Q: What is the target, and where does the binder sit on it?

A: It is a ParB/Sulfiredoxin domain-containing protein from Actinomycetes. The site takes in its amino terminus, a nearby stretch of loop and helix bearing two tryptophans, and several charged residues.

Q: The binder is a 71-residue miniprotein with three helices.

The target sequence is: MTWEELVAANPEVIRRTLPLVPWRIELLWRLDLPVRRVAVRELEWLFDLPLWQRDGVRFQVSPRQVRTNPERFPDHYRRVMESDLEYPIHLVEHNGRLVVLDGFHRLLKASVLGLAEIDAMVLSQADLRSVCADGR

The starting binder is: MTRRERQEERVEERIRNFEEFYDELKEELFPDEDDDDDDSLKEVIYVYLSNLYAFDGDEDELIEYAKELLQ

Modelled complex:
Amino acid sequence: MTWEELVAANPEVIRRTLPLVPWRIELLWRLDLPVRRVAVRELEWLFDLPLWQRDGVRFQVSPRQVRTNPERFPDHYRRVMESDLEYPIHLVEHNGRLVVLDGFHRLLKASVLGLAEIDAMVLSQADLRSVCADGR
Amino acid sequence: MTRRERQEERVEERIRNFEEFYDELKEELFPDEDDDDDDSLKEVIYVYLSNLYAFDGDEDELIEYAKELLQ
Repeated sequence: MTWEELVAANPEVIRRTLPLVPWRIELLWRLDLPVRRVAVRELEWLFDLPLWQRDGVRFQVSPRQVRTNPERFPDHYRRVMESDLEYPIHLVEHNGRLVVLDGFHRLLKASVLGLAEIDAMVLSQADLRSVCADGR
Repeated sequence: MTRRERQEERVEERIRNFEEFYDELKEELFPDEDDDDDDSLKEVIYVYLSNLYAFDGDEDELIEYAKELLQ
């Protein structure tokens, strides 16, 4: 089983939107980058991605559905609202647009709270390669 | 303790929590025990689960996904 096979299980909209490279959580979270303020509105287009499970089935629920219908998705909404905005999210430029590597819950929380900006660390492509398995 | 030191400590705690989760999962996924039979597969699974954990880590869901991958 390869990384490419695992990526293929994602819906096409996710595959063409997110880089889906094999970054390691312990490298990403330890990366020392400056914290920047990024407009939440610049990232809200990502809320249509069907990122989250429903009834154990992957890729069924988008952040926008959770924001619009919190009582329909109470476990997802609770996790969103419990997330800690003190931790900057991680972004990377992919196909000319900023996308999220880590922090979709925090981003949605910022949106629910009506915040104009969120703290983020923005990776270059070289930064992203430095946190991937096999150094790619 | 400074604010930066607190943040670094919380980051290390998050990493440790994932590593403990993965260590328990390894026993379930690879019961015959590690060795070096297929270290590339174990690495791919580790990385994949760490990515899912960062997105939305429900540990029970991650366990079921890992089992499906190994079938």

How certain are the answers?

A: Structures and binding effects alike are computed rather than measured, and may be mistaken. Each mutant is built on, and compared with, the best binder so far, called the template.

Q: Does N to H at position 51 hurt binding?

A: No, it is predicted to help, and this mutant becomes the template. In helix 2, asparagine already rests against target W23 and hydrogen-bonds to it. Histidine preserves that, while adding contact with target W3 and a hydrogen bond to the V21 backbone. Its ring probably fills more space while still satisfying polar partners.

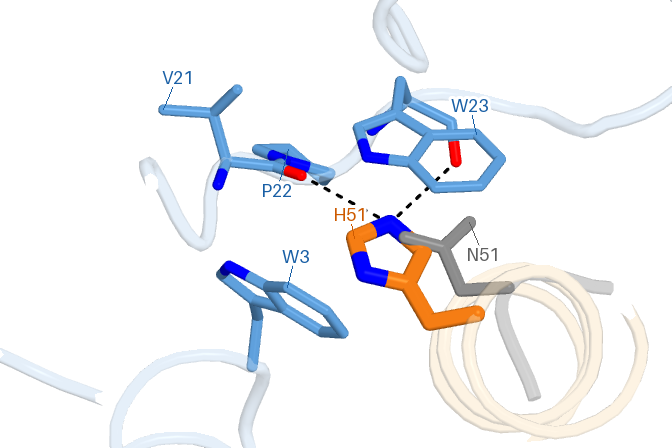
N to H at position 51, with the old side chain gray, the new one orange, and target W3, V21, P22 and W23 blue. These views use one predicted model apiece and draw its polar contacts as dashes; the description keeps to bonds found in a majority of the models.

Q: How would you characterise the bound state with R to A at position 4, R to L at position 14 and Y to E at position 48?

A: It is predicted to be destabilised, so the template stands. Position 4 loses its salt bridge to target D32. Leucine 14 keeps target W29 but exchanges Y87 for I25 and E26. Glutamate 48 pairs with target R58 but gives up W3. No single mutation can be blamed.

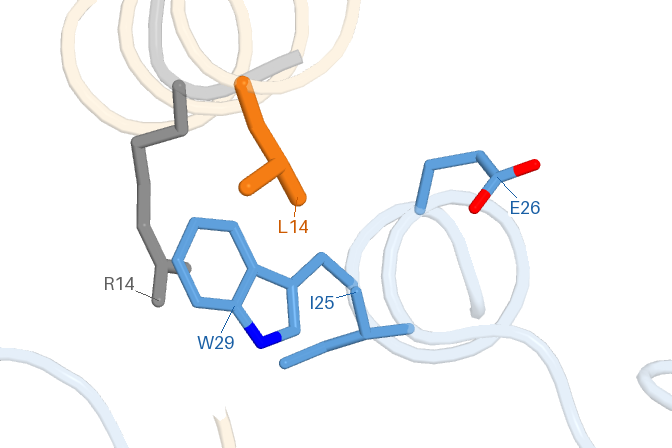
R to L at position 14 beside target I25, E26 and W29, with the old binder overlaid on the new pose.

Q: What is the predicted consequence of D to T at position 58?

A: None. This loop residue loses its salt bridge to target R79, but binder E61 forms one instead, which may compensate. The template keeps aspartate.

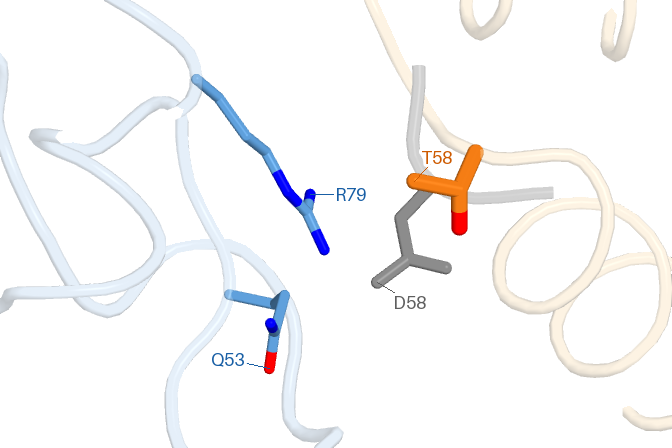
D to T at position 58, with target Q53 and R79.

Q: If we make L to V at position 25, do we lose affinity?

A: No, we are predicted to gain it, and valine joins the template. Neither side chain, in helix 1, steadily touches the target. Elsewhere, binder Y65 gains contact with target Q53 and binder Y48 loses target W3, which does not clearly explain the gain.

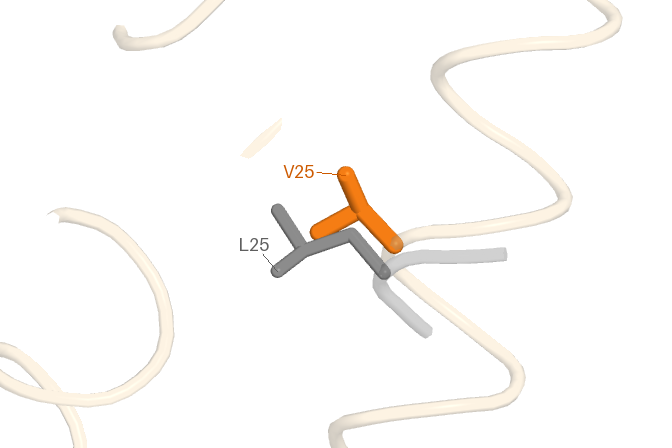
L to V at position 25, with no target residue near enough to show.

Q: What verdict would you give L to A at position 52?

A: Neutral; predicted binding is flat. Leucine in helix 2 lies against target R58, whereas the shorter alanine has no lasting partner, so that contact seems dispensable. The mutation is not kept.

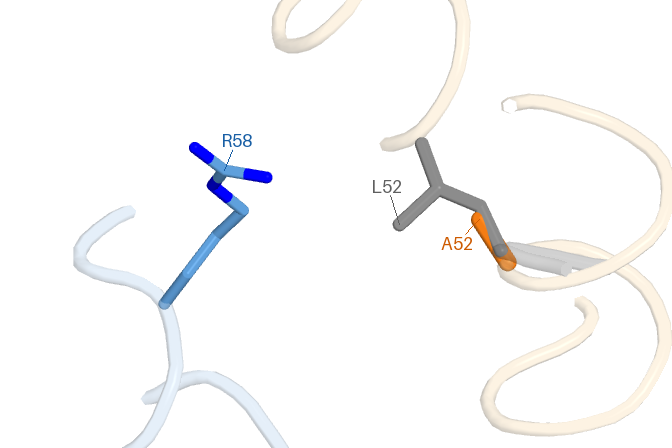
L to A at position 52, beside target R58.

Q: Does Y to W at position 46 help or hurt?

A: It hurts predicted binding greatly, so tyrosine stays. Both rings reach from helix 2 to target R24 and E26 and hydrogen-bond to E26, leaving the drop unexplained by contacts. The bulkier tryptophan may simply fit less comfortably.

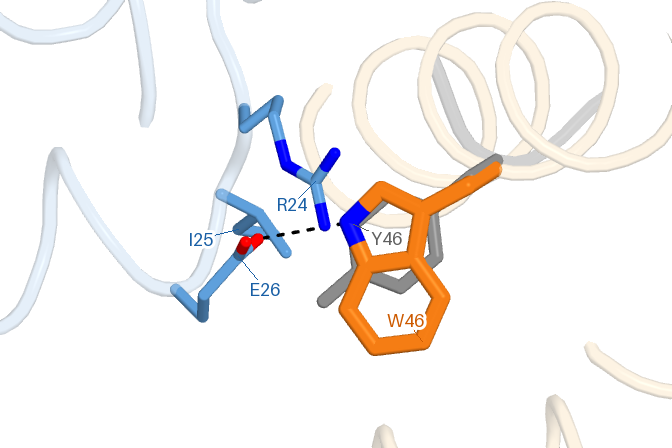
Y to W at position 46, with target R24, I25 and E26.

Q: Does V to Y at position 11 hurt binding?

A: No, predicted binding is essentially unchanged, and valine stays. From helix 1, tyrosine retains target W29, reaches Y87, and hydrogen-bonds to H90, D102, R106 and the P88 backbone. However, binder S50 and H51 lose hydrogen bonds to the target backbone, so gains on one helix may be offset on another.

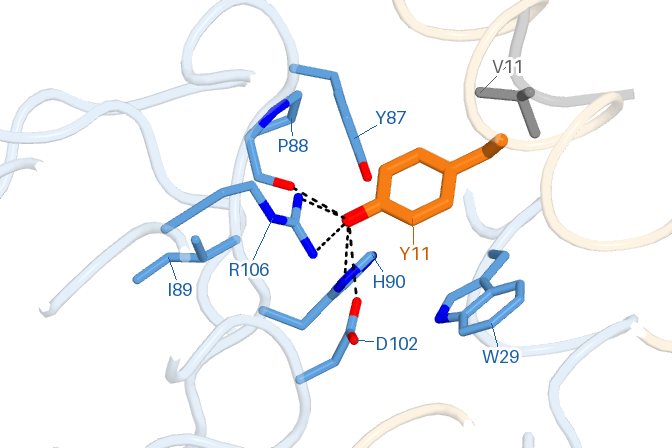
V to Y at position 11, with target W29, Y87, P88, H90, D102 and R106.

Q: How does R to M at position 10 affect the bound state?

A: Its modelled stability is about the same. Methionine in helix 1 still touches target Y87 but cannot replace arginine's salt bridge to E86, suggesting that this pairing is not essential. The template is unchanged.

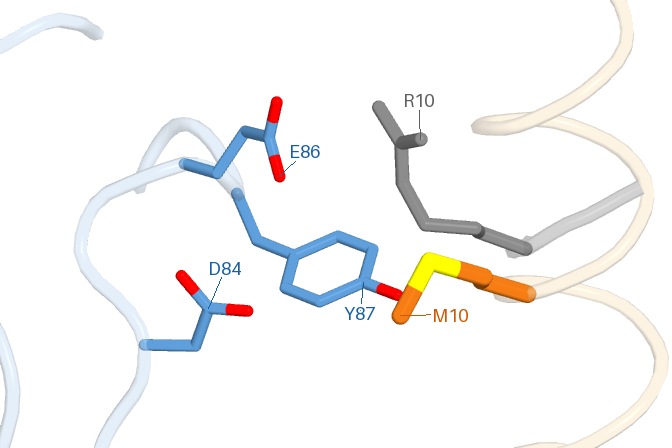
R to M at position 10, with target D84, E86 and Y87.

Q: Describe the predicted consequence of R to I at position 14.

A: Decline. It is a large one, and arginine stays. Arginine lies against target W29 and Y87, despite the like charge of R106 nearby. The mutant cannot be placed reliably on the target, so its contacts are unknown. A branched, nonpolar side chain may suit this partly charged patch poorly.

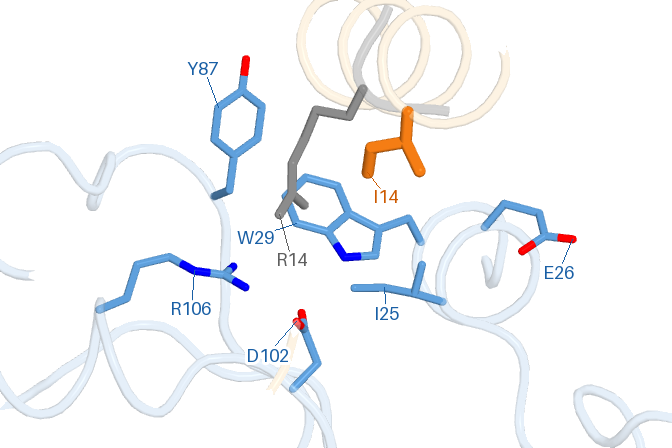
R to I at position 14, with target W29, Y87, D102 and R106.

Q: If we make L to F at position 41, do we lose affinity?

A: Yes, predicted affinity falls, so leucine remains. Either side chain only grazes target M1. Further along helix 2, binder Y46 and S50 lose contact with target R24, hinting that the larger ring shifts how the helix sits, though other contacts are gained.

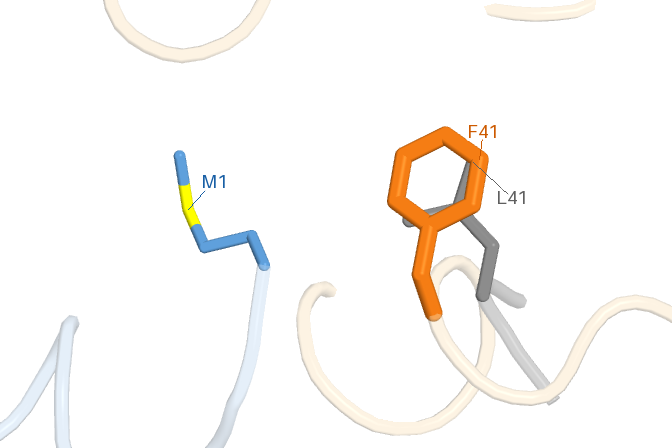
L to F at position 41, near target M1.

Q: What is your verdict on L to F at position 69?

A: Neutral; computed binding is level, and the mutation is left out. Leucine in helix 3 already covers target M1 and L6. Phenylalanine also reaches E5, but a nonpolar ring probably gains little from touching a glutamate.

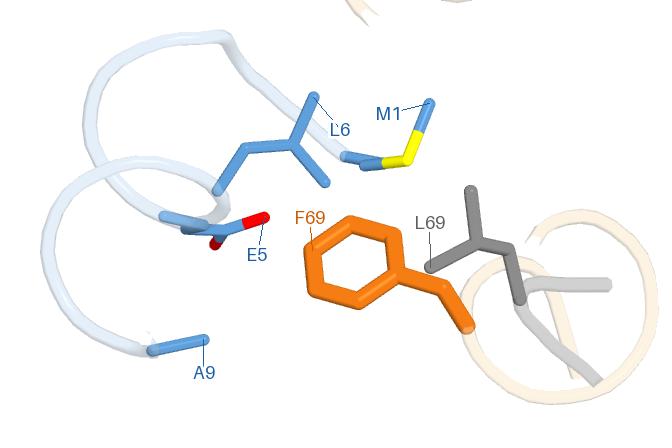
L to F at position 69, with target M1, E5, L6 and A9.

Q: Does F to L at position 55 help or hurt?

A: It helps, by prediction, and enters the template. At the end of helix 2, leucine keeps contact with target F104 and trades L18 for L51 and W52. Its backbone, already hydrogen-bonded to target W52, now also bonds to H105. The smaller side chain may let the helix settle better into this hydrophobic patch.

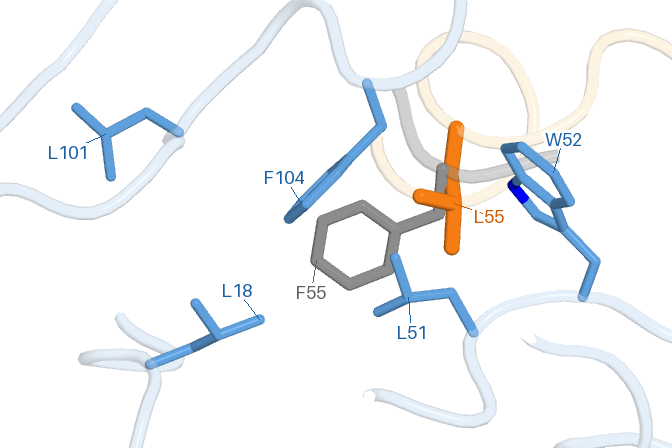
F to L at position 55, with target L18, L51, W52, L101 and F104.

Q: Does combining E to R at position 19, G to Y at position 57 and L to H at position 69 hurt binding?

A: No, it is predicted to help, and all three pass into the template. In the loop, glycine 57 only brushes target R79, whereas tyrosine lies against L51, W52, Q53 and R58 and hydrogen-bonds to the L51 and F59 backbones. Position 19, previously without a steady partner, puts a positive charge near target R30. Histidine 69 lets go of target L6 and hardly reaches M1. The tyrosine's contacts look the most useful, but no mutant separates the three effects.

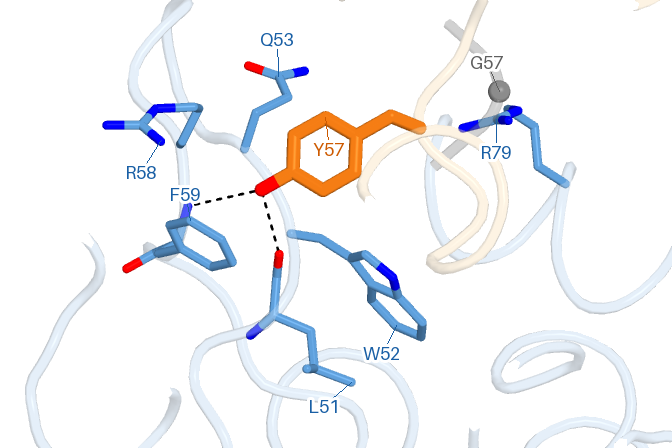
G to Y at position 57, with target L51, W52, Q53, R58, F59 and R79.

Q: What is the impact of Y to V at position 53 on the bound state?

A: Its predicted stability is essentially unaltered. This helix 2 position switches from target W29 to I25, and one hydrophobic contact plausibly substitutes for the other. Tyrosine stays.

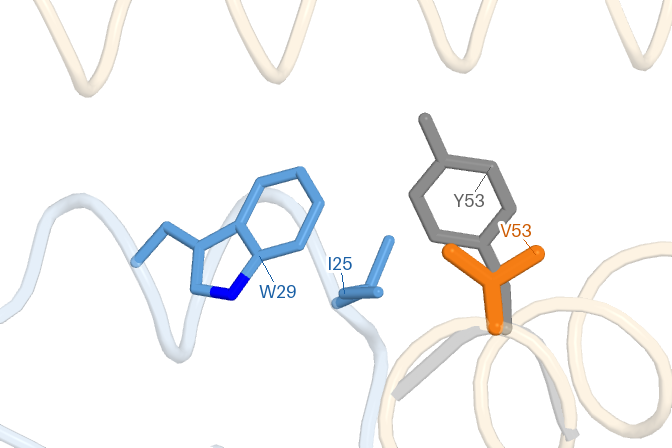
Y to V at position 53, with target I25 and W29.

Q: What binding change is expected from D to G at position 56?

A: None. The loop aspartate hydrogen-bonds to the target's F104 and H105 backbones and, through its own backbone, to R79. Glycine merely skims that surface, but binder D58 regains its salt bridge to target R79, perhaps compensating. The template keeps aspartate.

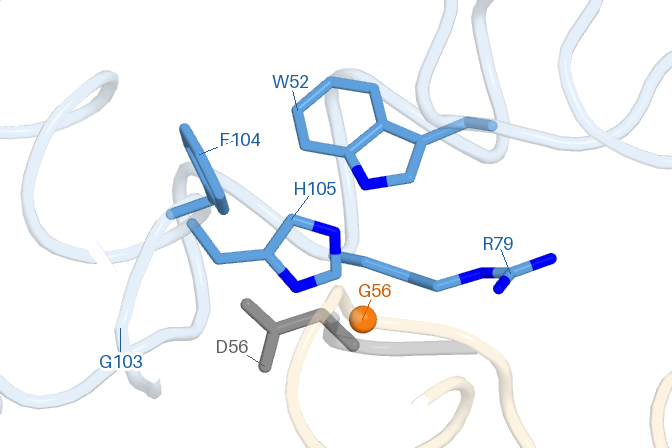
D to G at position 56, with target W52, R79, G103, F104 and H105.

Q: Do we lose affinity with E to R at position 64?

A: No, predicted affinity is kept. Neither side chain on helix 3 steadily meets the target, which probably explains why reversing the charge matters so little. The template stands.

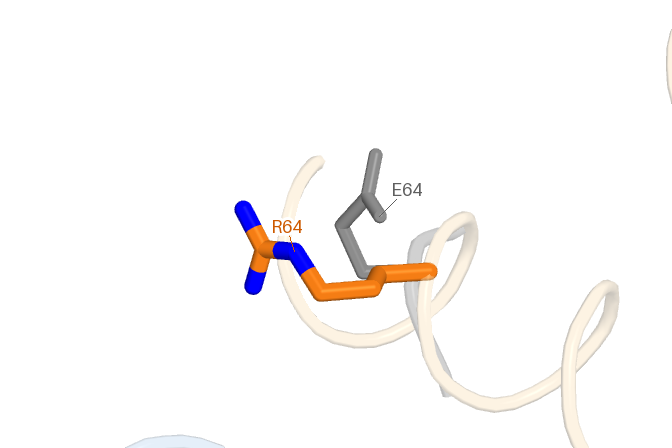
E to R at position 64, with no target residue near enough to show.

Q: What verdict does V to L at position 44 get?

A: Neutral; modelled binding is flat, and valine stays. Valine in helix 2 touches target T2, and leucine extends to M1, W3 and L6 as well. Binder L70 loses target M1, though, so the packing may be partly redistributed.

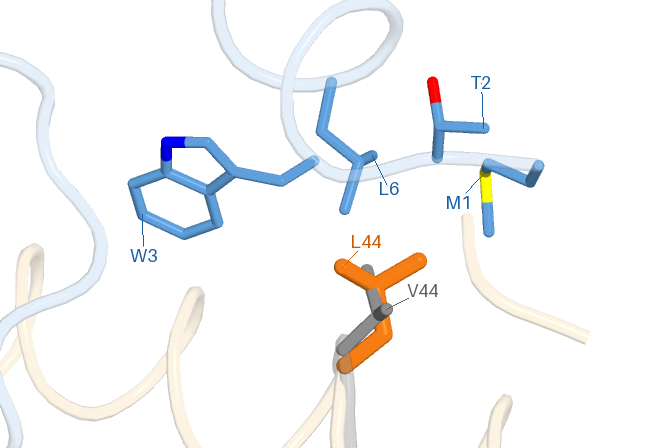
V to L at position 44, with target M1, T2, W3 and L6.

Q: Does R to Q at position 14 help or hurt?

A: Neither, by prediction, so arginine remains. In this template it forms a salt bridge with target D102 while sitting near R106. Glutamine gives up both attraction and repulsion but still rests on target W29. Set beside isoleucine, this suggests that a flexible, polar side chain matters more than charge.

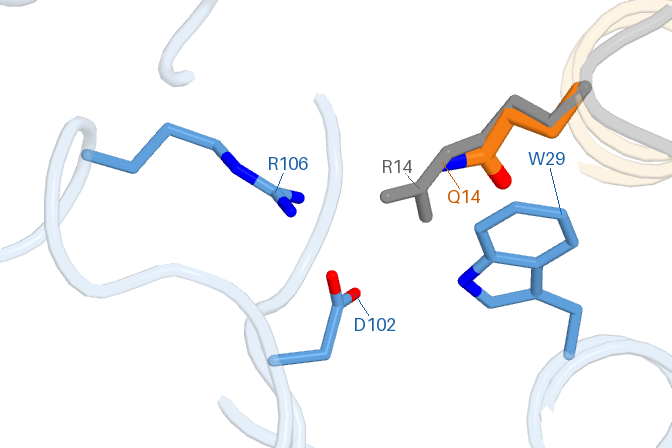
R to Q at position 14, with target W29, D102 and R106.

Q: Do D to E at position 37, V to L at position 44 and L to I at position 62 together hurt binding?

A: No, predicted binding is much the same, and none is kept. Position 37 in a loop and position 62 in helix 3 have no steady target partner before or after. Leucine 44 again spreads from target T2 onto M1, W3 and L6 without evident benefit.

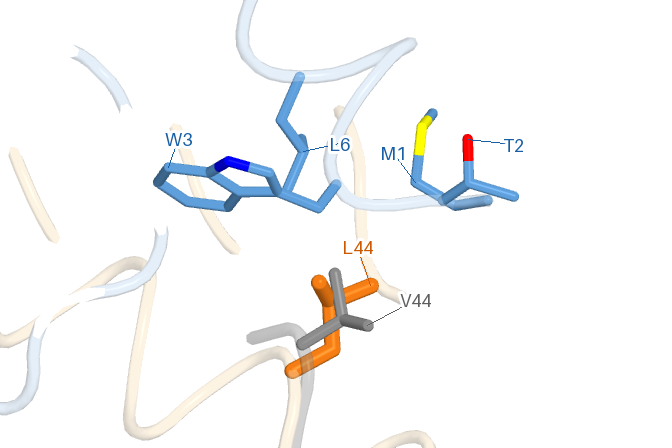
V to L at position 44 in the triple mutant, with target M1, T2, W3 and L6.

Q: Which design comes out best overall?

A: The one carrying E to R at position 19, L to V at position 25, N to H at position 51, F to L at position 55, G to Y at position 57 and L to H at position 69. It is predicted to bind far better than the start, and its interface is modelled with confidence.

Its sequence is: MTRRERQEERVEERIRNFREFYDEVKEELFPDEDDDDDDSLKEVIYVYLSHLYALDYDEDELIEYAKEHLQ

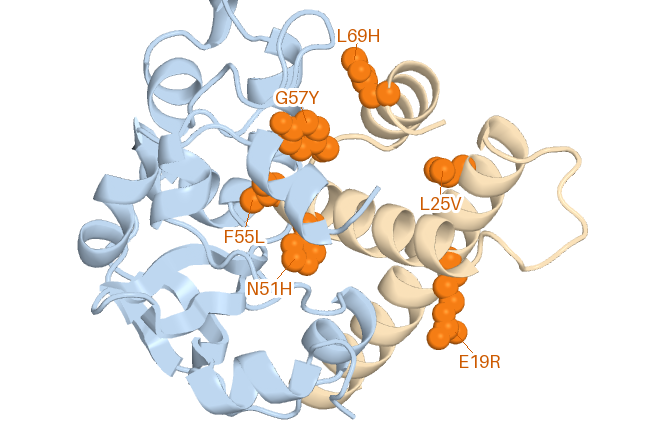
The final complex, with the target pale blue, the binder pale orange and the side chains that differ from the start as orange spheres.

Q: So what does this target want from a binder?

A: The predictions favour a snugly fitted helix 2. It offers tyrosine at 46 to hydrogen-bond with target E26, V47 and Y48 to cover target W3, histidine at 51 to pack and hydrogen-bond at target W23, and leucine at 55 against target F104. Tyrosine at 57 extends the interface over target L51 and W52, though its support comes from a combined mutant.

On helix 1, the favoured design sets hydrophobic V11, I15 and F18 around target W29, with a flexible polar residue, arginine or glutamine, at 14. Valine is preferred to leucine at 25, for reasons that are unclear.

The predictions argue most strongly against isoleucine at 14 and tryptophan at 46, and also against phenylalanine at 41. Individual salt bridges from 10 and 58 appear expendable, and larger side chains at 11, 44 and 69 add contacts without improving predicted binding.